Designing a minibinder against an LGFP repeat-containing protein

The target is an LGFP repeat-containing protein from Mycobacteriaceae, or possibly one domain of it.

Target sequence: MAPSSTGAAPTSTQIAGKNGTEYTVEGPILAKWETLNDEQKKDLGAPYDNQKNTLDNSGVYQQYDGGVLIYRNGGPVYLVWGKIRDAWNDNQASQGKLGYPTADEMKEPDGSYKSTFEHGTITWKEGDEKATVTAS

Starting minibinder, 72 residues: QHLQQELDFIGYDKYSKEIKKEAKEFVKKAEKKAKKNKKAKSYKVTLNDIEFLFAKFYDDKGKEIGRIDYHQ

The two are predicted to dock like this:
Amino acid sequence: MAPSSTGAAPTSTQIAGKNGTEYTVEGPILAKWETLNDEQKKDLGAPYDNQKNTLDNSGVYQQYDGGVLIYRNGGPVYLVWGKIRDAWNDNQASQGKLGYPTADEMKEPDGSYKSTFEHGTITWKEGDEKATVTAS
Amino acid sequence: QHLQQELDFIGYDKYSKEIKKEAKEFVKKAEKKAKKNKKAKSYKVTLNDIEFLFAKFYDDKGKEIGRIDYHQ
């Protein structure tokens, strides 16, 4: 029986950004980052800042070269990146009409990518300049 | 003369005095950039807690024709 990892709390680690500055990756965000496969880590790239609270303190995020890891307090960490991240930021990100992500990006049967948010979705088809926002 | 401005500043009152000053300066920078681009008919400056300050410029059909970011 393999040793259980349940006896250790999430720790922190230092990850060097592109400029060599070390940033702290910690807590739930570190736990999520460790679940990413090698290709996802390559696409996400390095952090370029430490984690921060969202404006109303309802969540925590950390910025990476290729995306953002973010959670609403008490909830899971999700990855938002690419053209979907652009569209989300255009709509005030966590503080806007869509709210926080509620799942990681998923590939749809038609080949497009979809991210779900508290109050809507964003879809993007590879090759399009912009993602499509559907607020609910 | 038909250059239209939109400011997308949710929660502006919650930001520090320093951030508010930076936002006002960035709006002026965005305006100057927009005035130099004859195709630009509108621009939108966004302040959000994650991406911070950025501006996008649009032509008369609403197509994005440029962007500037605070950190670049």

The target's site combines helical residues (R85, D86, W88, N89, D90), strand residues (Y61, Q63, I70) and loops that include Y48, D49, K52, L55 and Q92 to Q95. All structures and binding outcomes here are computed rather than measured. Each round mutates the reference, meaning the best design so far, and residues are the binder's unless marked as the target's.

Round 1 is I50L, which, per the model, probably boosts affinity. Both side chains rest against target Y61, W88 and A93, but leucine reaches target I70 instead of V68, suggesting a better-fitting shape at this loop position. E51 also gains a salt bridge to target K52. I50L is kept.

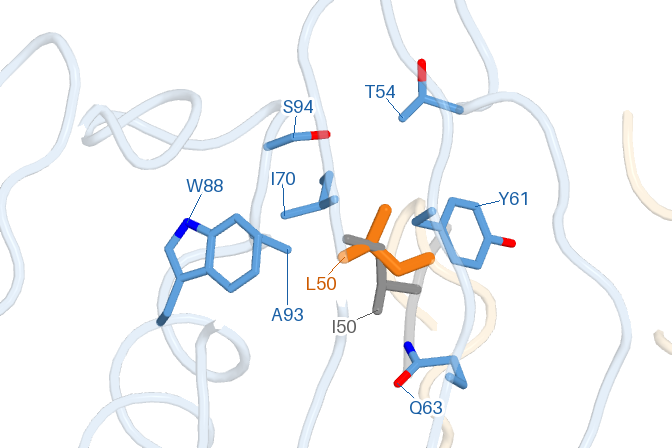
I50L near target Y61, I70 and W88, with the old side chain gray, the new one orange and target residues blue. Only one of the repeated predictions is pictured each time, with dashes for its possible hydrogen bonds; some don't hold up in repeat predictions, and the text doesn't count them.

Round 2 tries F54Q, and predicted affinity falls below the reference. On strand 3, phenylalanine lies against target N89, whereas glutamine only grazes target D90. Losing the ring's broad surface is the likely cost, and F54 stays.

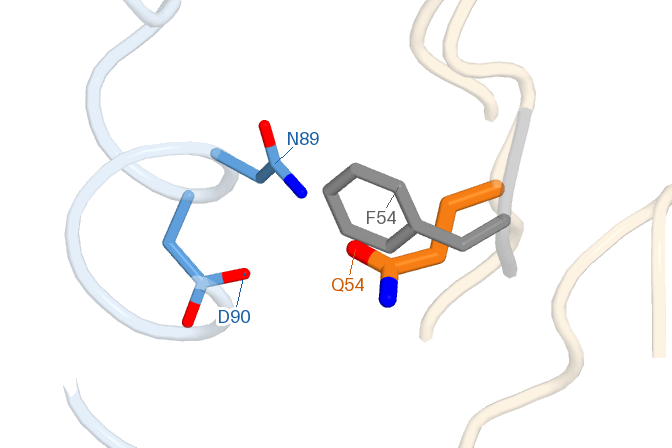
F54Q beside target N89 and D90.

With E51D and F52S in round 3, modelled binding comes out far weaker. D51 keeps the salt bridge to target K52 but loses the packing. S52 trades packing against target R85 and N89 for hydrogen bonds to target Q63 and N89. Either shortened side chain on strand 3 could be responsible, and neither is kept.

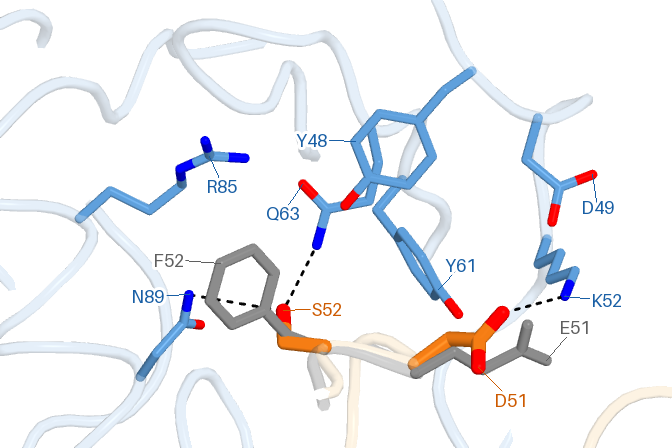
E51D and F52S with target K52, Q63, R85 and N89.

Round 4, K14W and N48S: a much worse predicted binder. Loop position 14 still only brushes target L55, and S48 on strand 2 keeps asparagine's contacts with target N89 and Q92. The contacts don't explain the loss, and the pair is dropped.

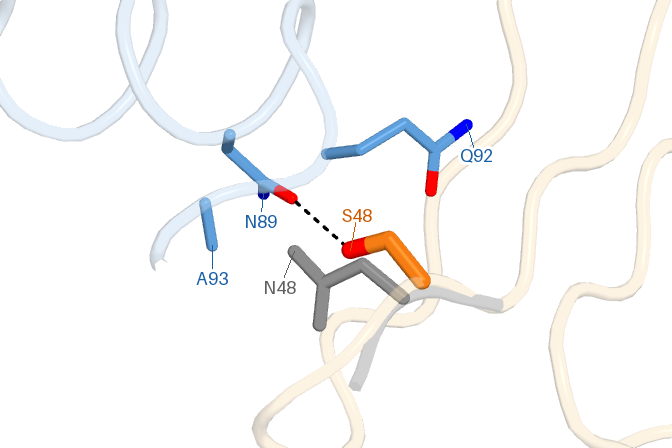
N48S near target N89, Q92 and A93.

With D49P, F54M and H71N in round 5, predicted binding weakens sharply. The original residues touch target L55, S94 and Q95 (D49), target N89 (F54) and target Y48 (H71). The mutant cannot be placed reliably, so its contacts are unknown. The reference stands.

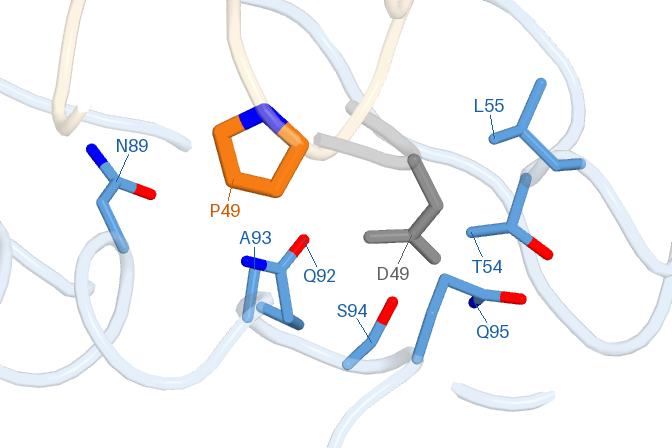
D49P with target L55, S94 and Q95.

Here is the call for round 6, D49E and F52D: computed binding is far down. E49 repeats aspartate's contacts. D52 adds hydrogen bonds and replaces packing against target R85 with a salt bridge. These polar contacts may not repay the cost of losing the ring and stripping water from a carboxylate. Both mutations are discarded.

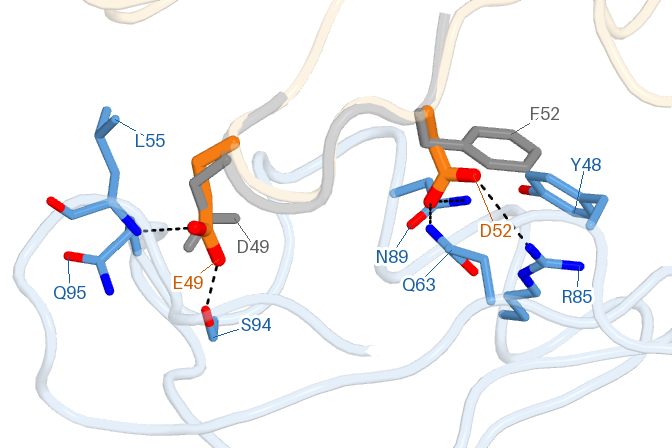
D49E and F52D among target L55, R85, N89 and S94.

Round 7 combines Y15W, E51R and K56L, which the model says probably leave affinity about the same. W15 leans on target L55 as tyrosine does. R51 pairs with target D49 and sits near the like-charged target K52, mirroring glutamate's situation. L56 gives up a salt bridge to target D90. Effects could be cancelling, and the reference is unchanged.

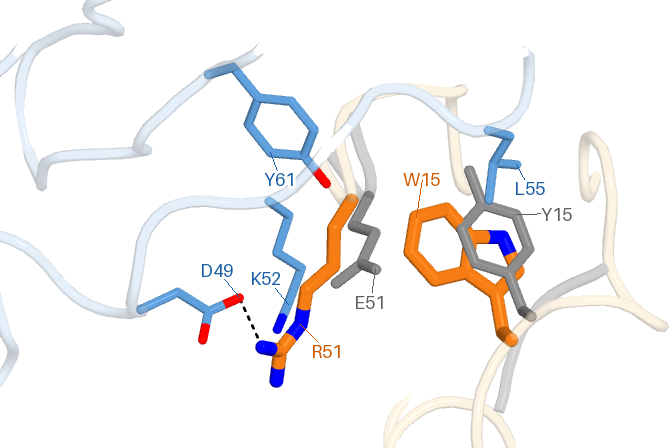
E51R and Y15W with target D49, K52 and L55.

Round 8 brings D49A and F52Y, and predicted affinity improves. In the loop, A49 gives up contacts with target L55 and S94, stays against target Q95 and gains a backbone hydrogen bond to target Q92. Y52 preserves the ring's packing against target R85 and N89, while N48 gains a hydrogen bond to the backbone of target N89. The loop may sit better, though neither mutation can be credited alone. Both carry forward.

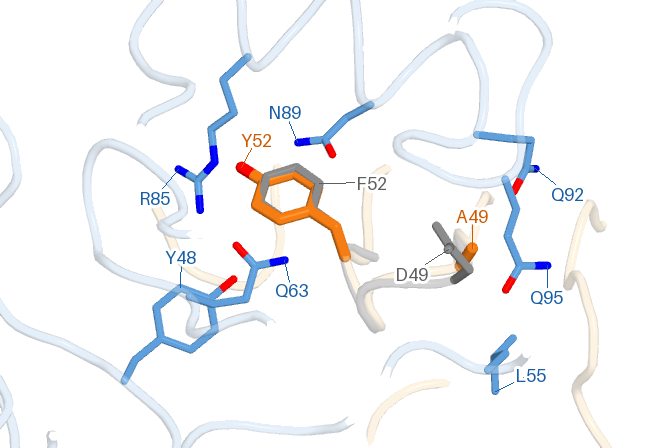
D49A and F52Y near target R85, N89, Q92 and Q95.

With Y15I, N48L and A49Q in round 9, binding is computed to be far weaker, and no dependable pose emerges. Y15's contact with target L55 and A49's with target Q92 and Q95 are at stake, and leucine cannot make asparagine's side-chain hydrogen bonds. The cause remains open, and none is kept.

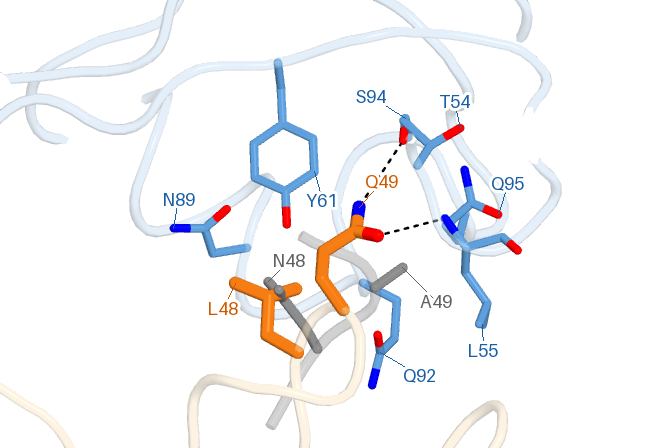
A49Q and N48L with target N89, Q92 and Q95.

Round 10, D8L and Y52N: a worse binder in the model. L8 on strand 1 swaps a hydrogen bond to target Q92 for packing. N52 hydrogen-bonds to target Q63 and N89 but loses target R85, again suggesting that the ring is worth more than added polar contacts. The reference holds.

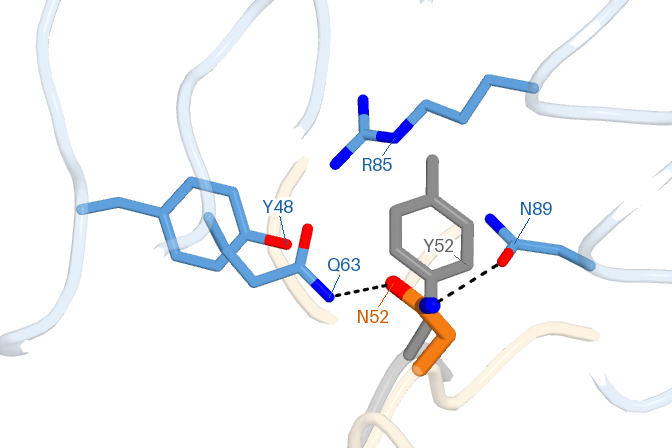
Y52N beside target Q63, R85 and N89.

With A49D and E51G in round 11, expected binding weakens. D49 makes hydrogen bonds to target L55, S94 and Q95 but loses the one to target Q92. Glycine removes the salt bridge to target K52 and may loosen strand 3. Both are set aside.

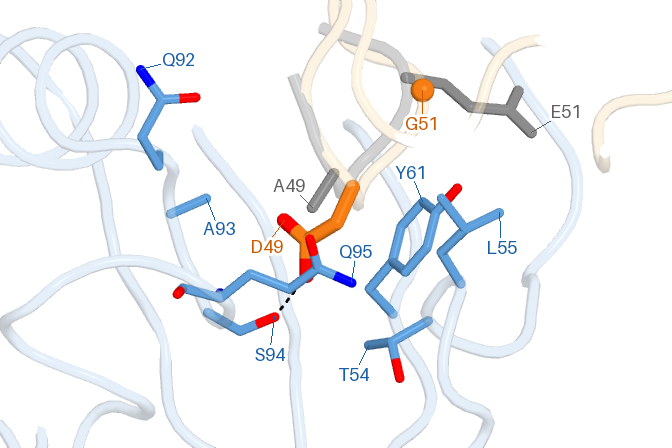
A49D and E51G near target L55, Y61, Q92 and S94.

The prediction for round 12, I10L, is that binding is flat. This loop residue stays against target Q92 and adds contact with target L55, apparently to little effect. I10 remains.

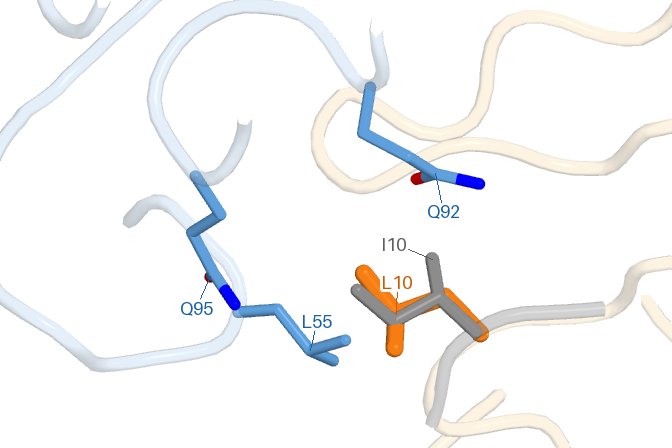
I10L with target L55, Q92 and Q95.

Round 13 is Q72K, which, per the model, probably lowers affinity. The terminal glutamine hydrogen-bonds to the backbone of target D65. Lysine instead touches target Y48 and pairs with target D49, close to target K52. The lost bond and nearby positive charge may outweigh the salt bridge, and Q72 stays.

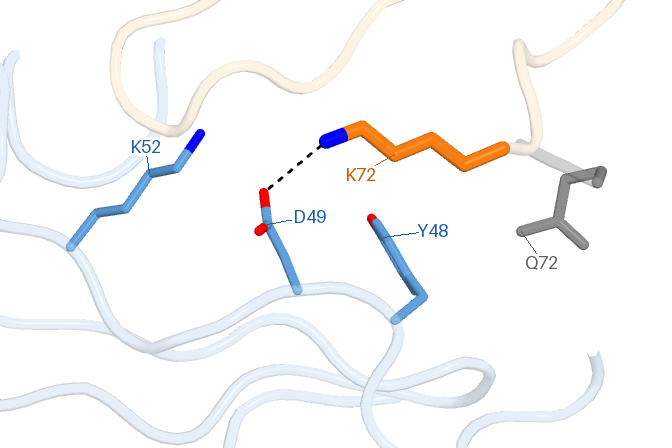
Q72K near target Y48, D49 and K52, with the old binder laid onto the new pose.

Round 14 tries D8E, L50N and F54Y, and predicted affinity rises above the reference. N50 loses packing against target T54, I70 and W88, but keeps its backbone hydrogen bonds to target Y61 and Q63 and adds a hydrogen bond to target S94. Y54 exchanges packing against target N89 and D90 for a hydrogen bond to the latter, while E8 loses the bond to target Q92. The new bonds plausibly help, but no mutation is isolated. All three are kept.

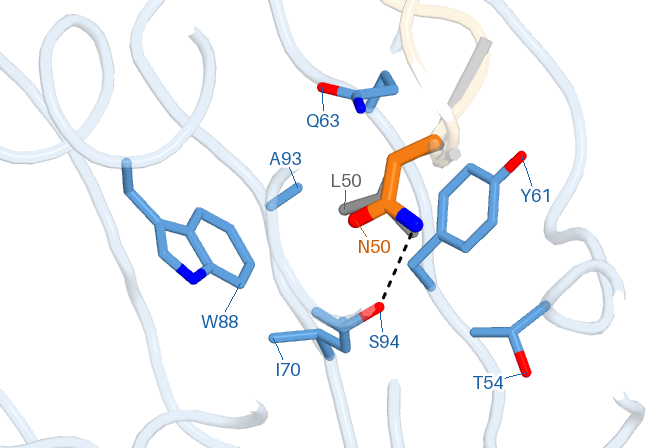
L50N among target Y61, Q63, W88, A93 and S94.

With E8T, E64L and Q72R in round 15, modelled binding comes out weaker. Position 8 still hardly reaches target Q92, and L64 forfeits a loop salt bridge to target K130. R72, like lysine earlier, leaves target D65 for the mixed charges of target D49 and K52. Either lost contact could matter, and the set is dropped.

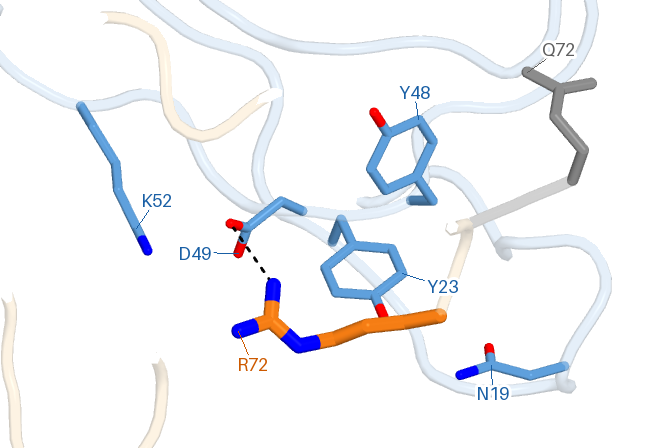
Q72R near target N19, D49 and K52, with the old binder laid onto the new pose.

The call for round 16, N50D and H71I, is that predicted binding is far down. D50 still bonds to target S94 but loses the backbone bond to target Q63. I71 stays against target Y48 and adds target D65. A charge in the partly hydrophobic surroundings of position 50 is a plausible cause, though H71I may contribute. Neither is kept.

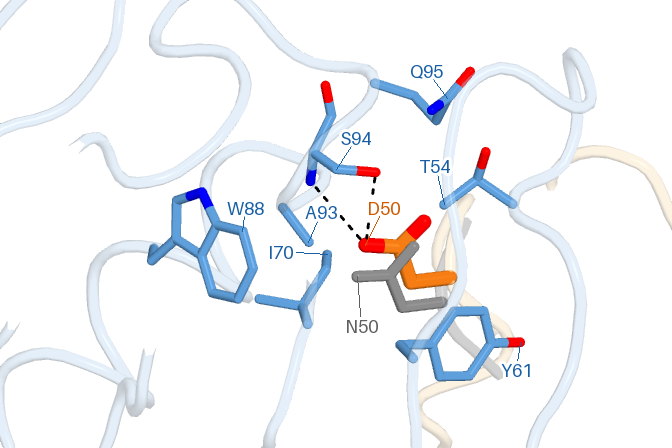
N50D with target Y61, W88, A93 and S94.

The best design comes from round 14. It carries D8E, D49A, I50N, F52Y and F54Y relative to the start and is predicted to bind far better, with a confidently modelled interface.

Final sequence: QHLQQELEFIGYDKYSKEIKKEAKEFVKKAEKKAKKNKKAKSYKVTLNANEYLYAKFYDDKGKEIGRIDYHQ

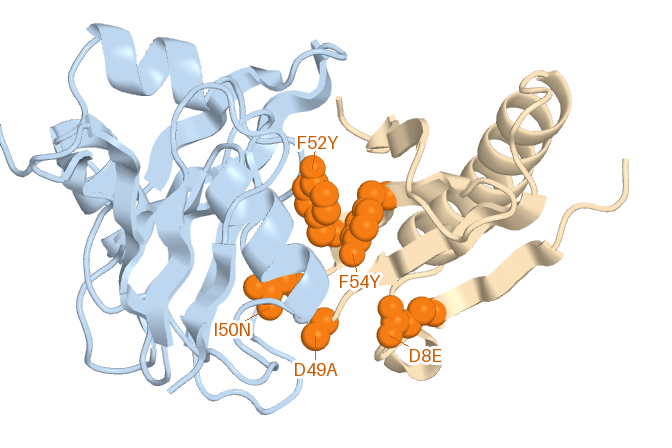
The final complex, with the target pale blue, the binder pale orange and side chains that differ from the start as orange spheres.

The predictions favor an interface centred on binder positions 48 to 54. That means N48 bonding to target N89, a small alanine at 49, and an uncharged residue at 50 against target Y61 and A93, either leucine or, in the best combination, asparagine. Position 51 seems to suit a long charged side chain, and 52 and 54 suit aromatic rings against the target helix. Around this core, K56 and R67 pair with target D90, E64 with target K130, and Q72 bonds to the backbone of target D65.

The predictions disfavor non-aromatic residues at 52 and 54, short ones at 51, aspartate at 50 and positive charge at 72. Many of these preferences come from combined mutations and remain tentative, but added hydrogen bonds repeatedly fail to rescue designs that lose the ring at 52.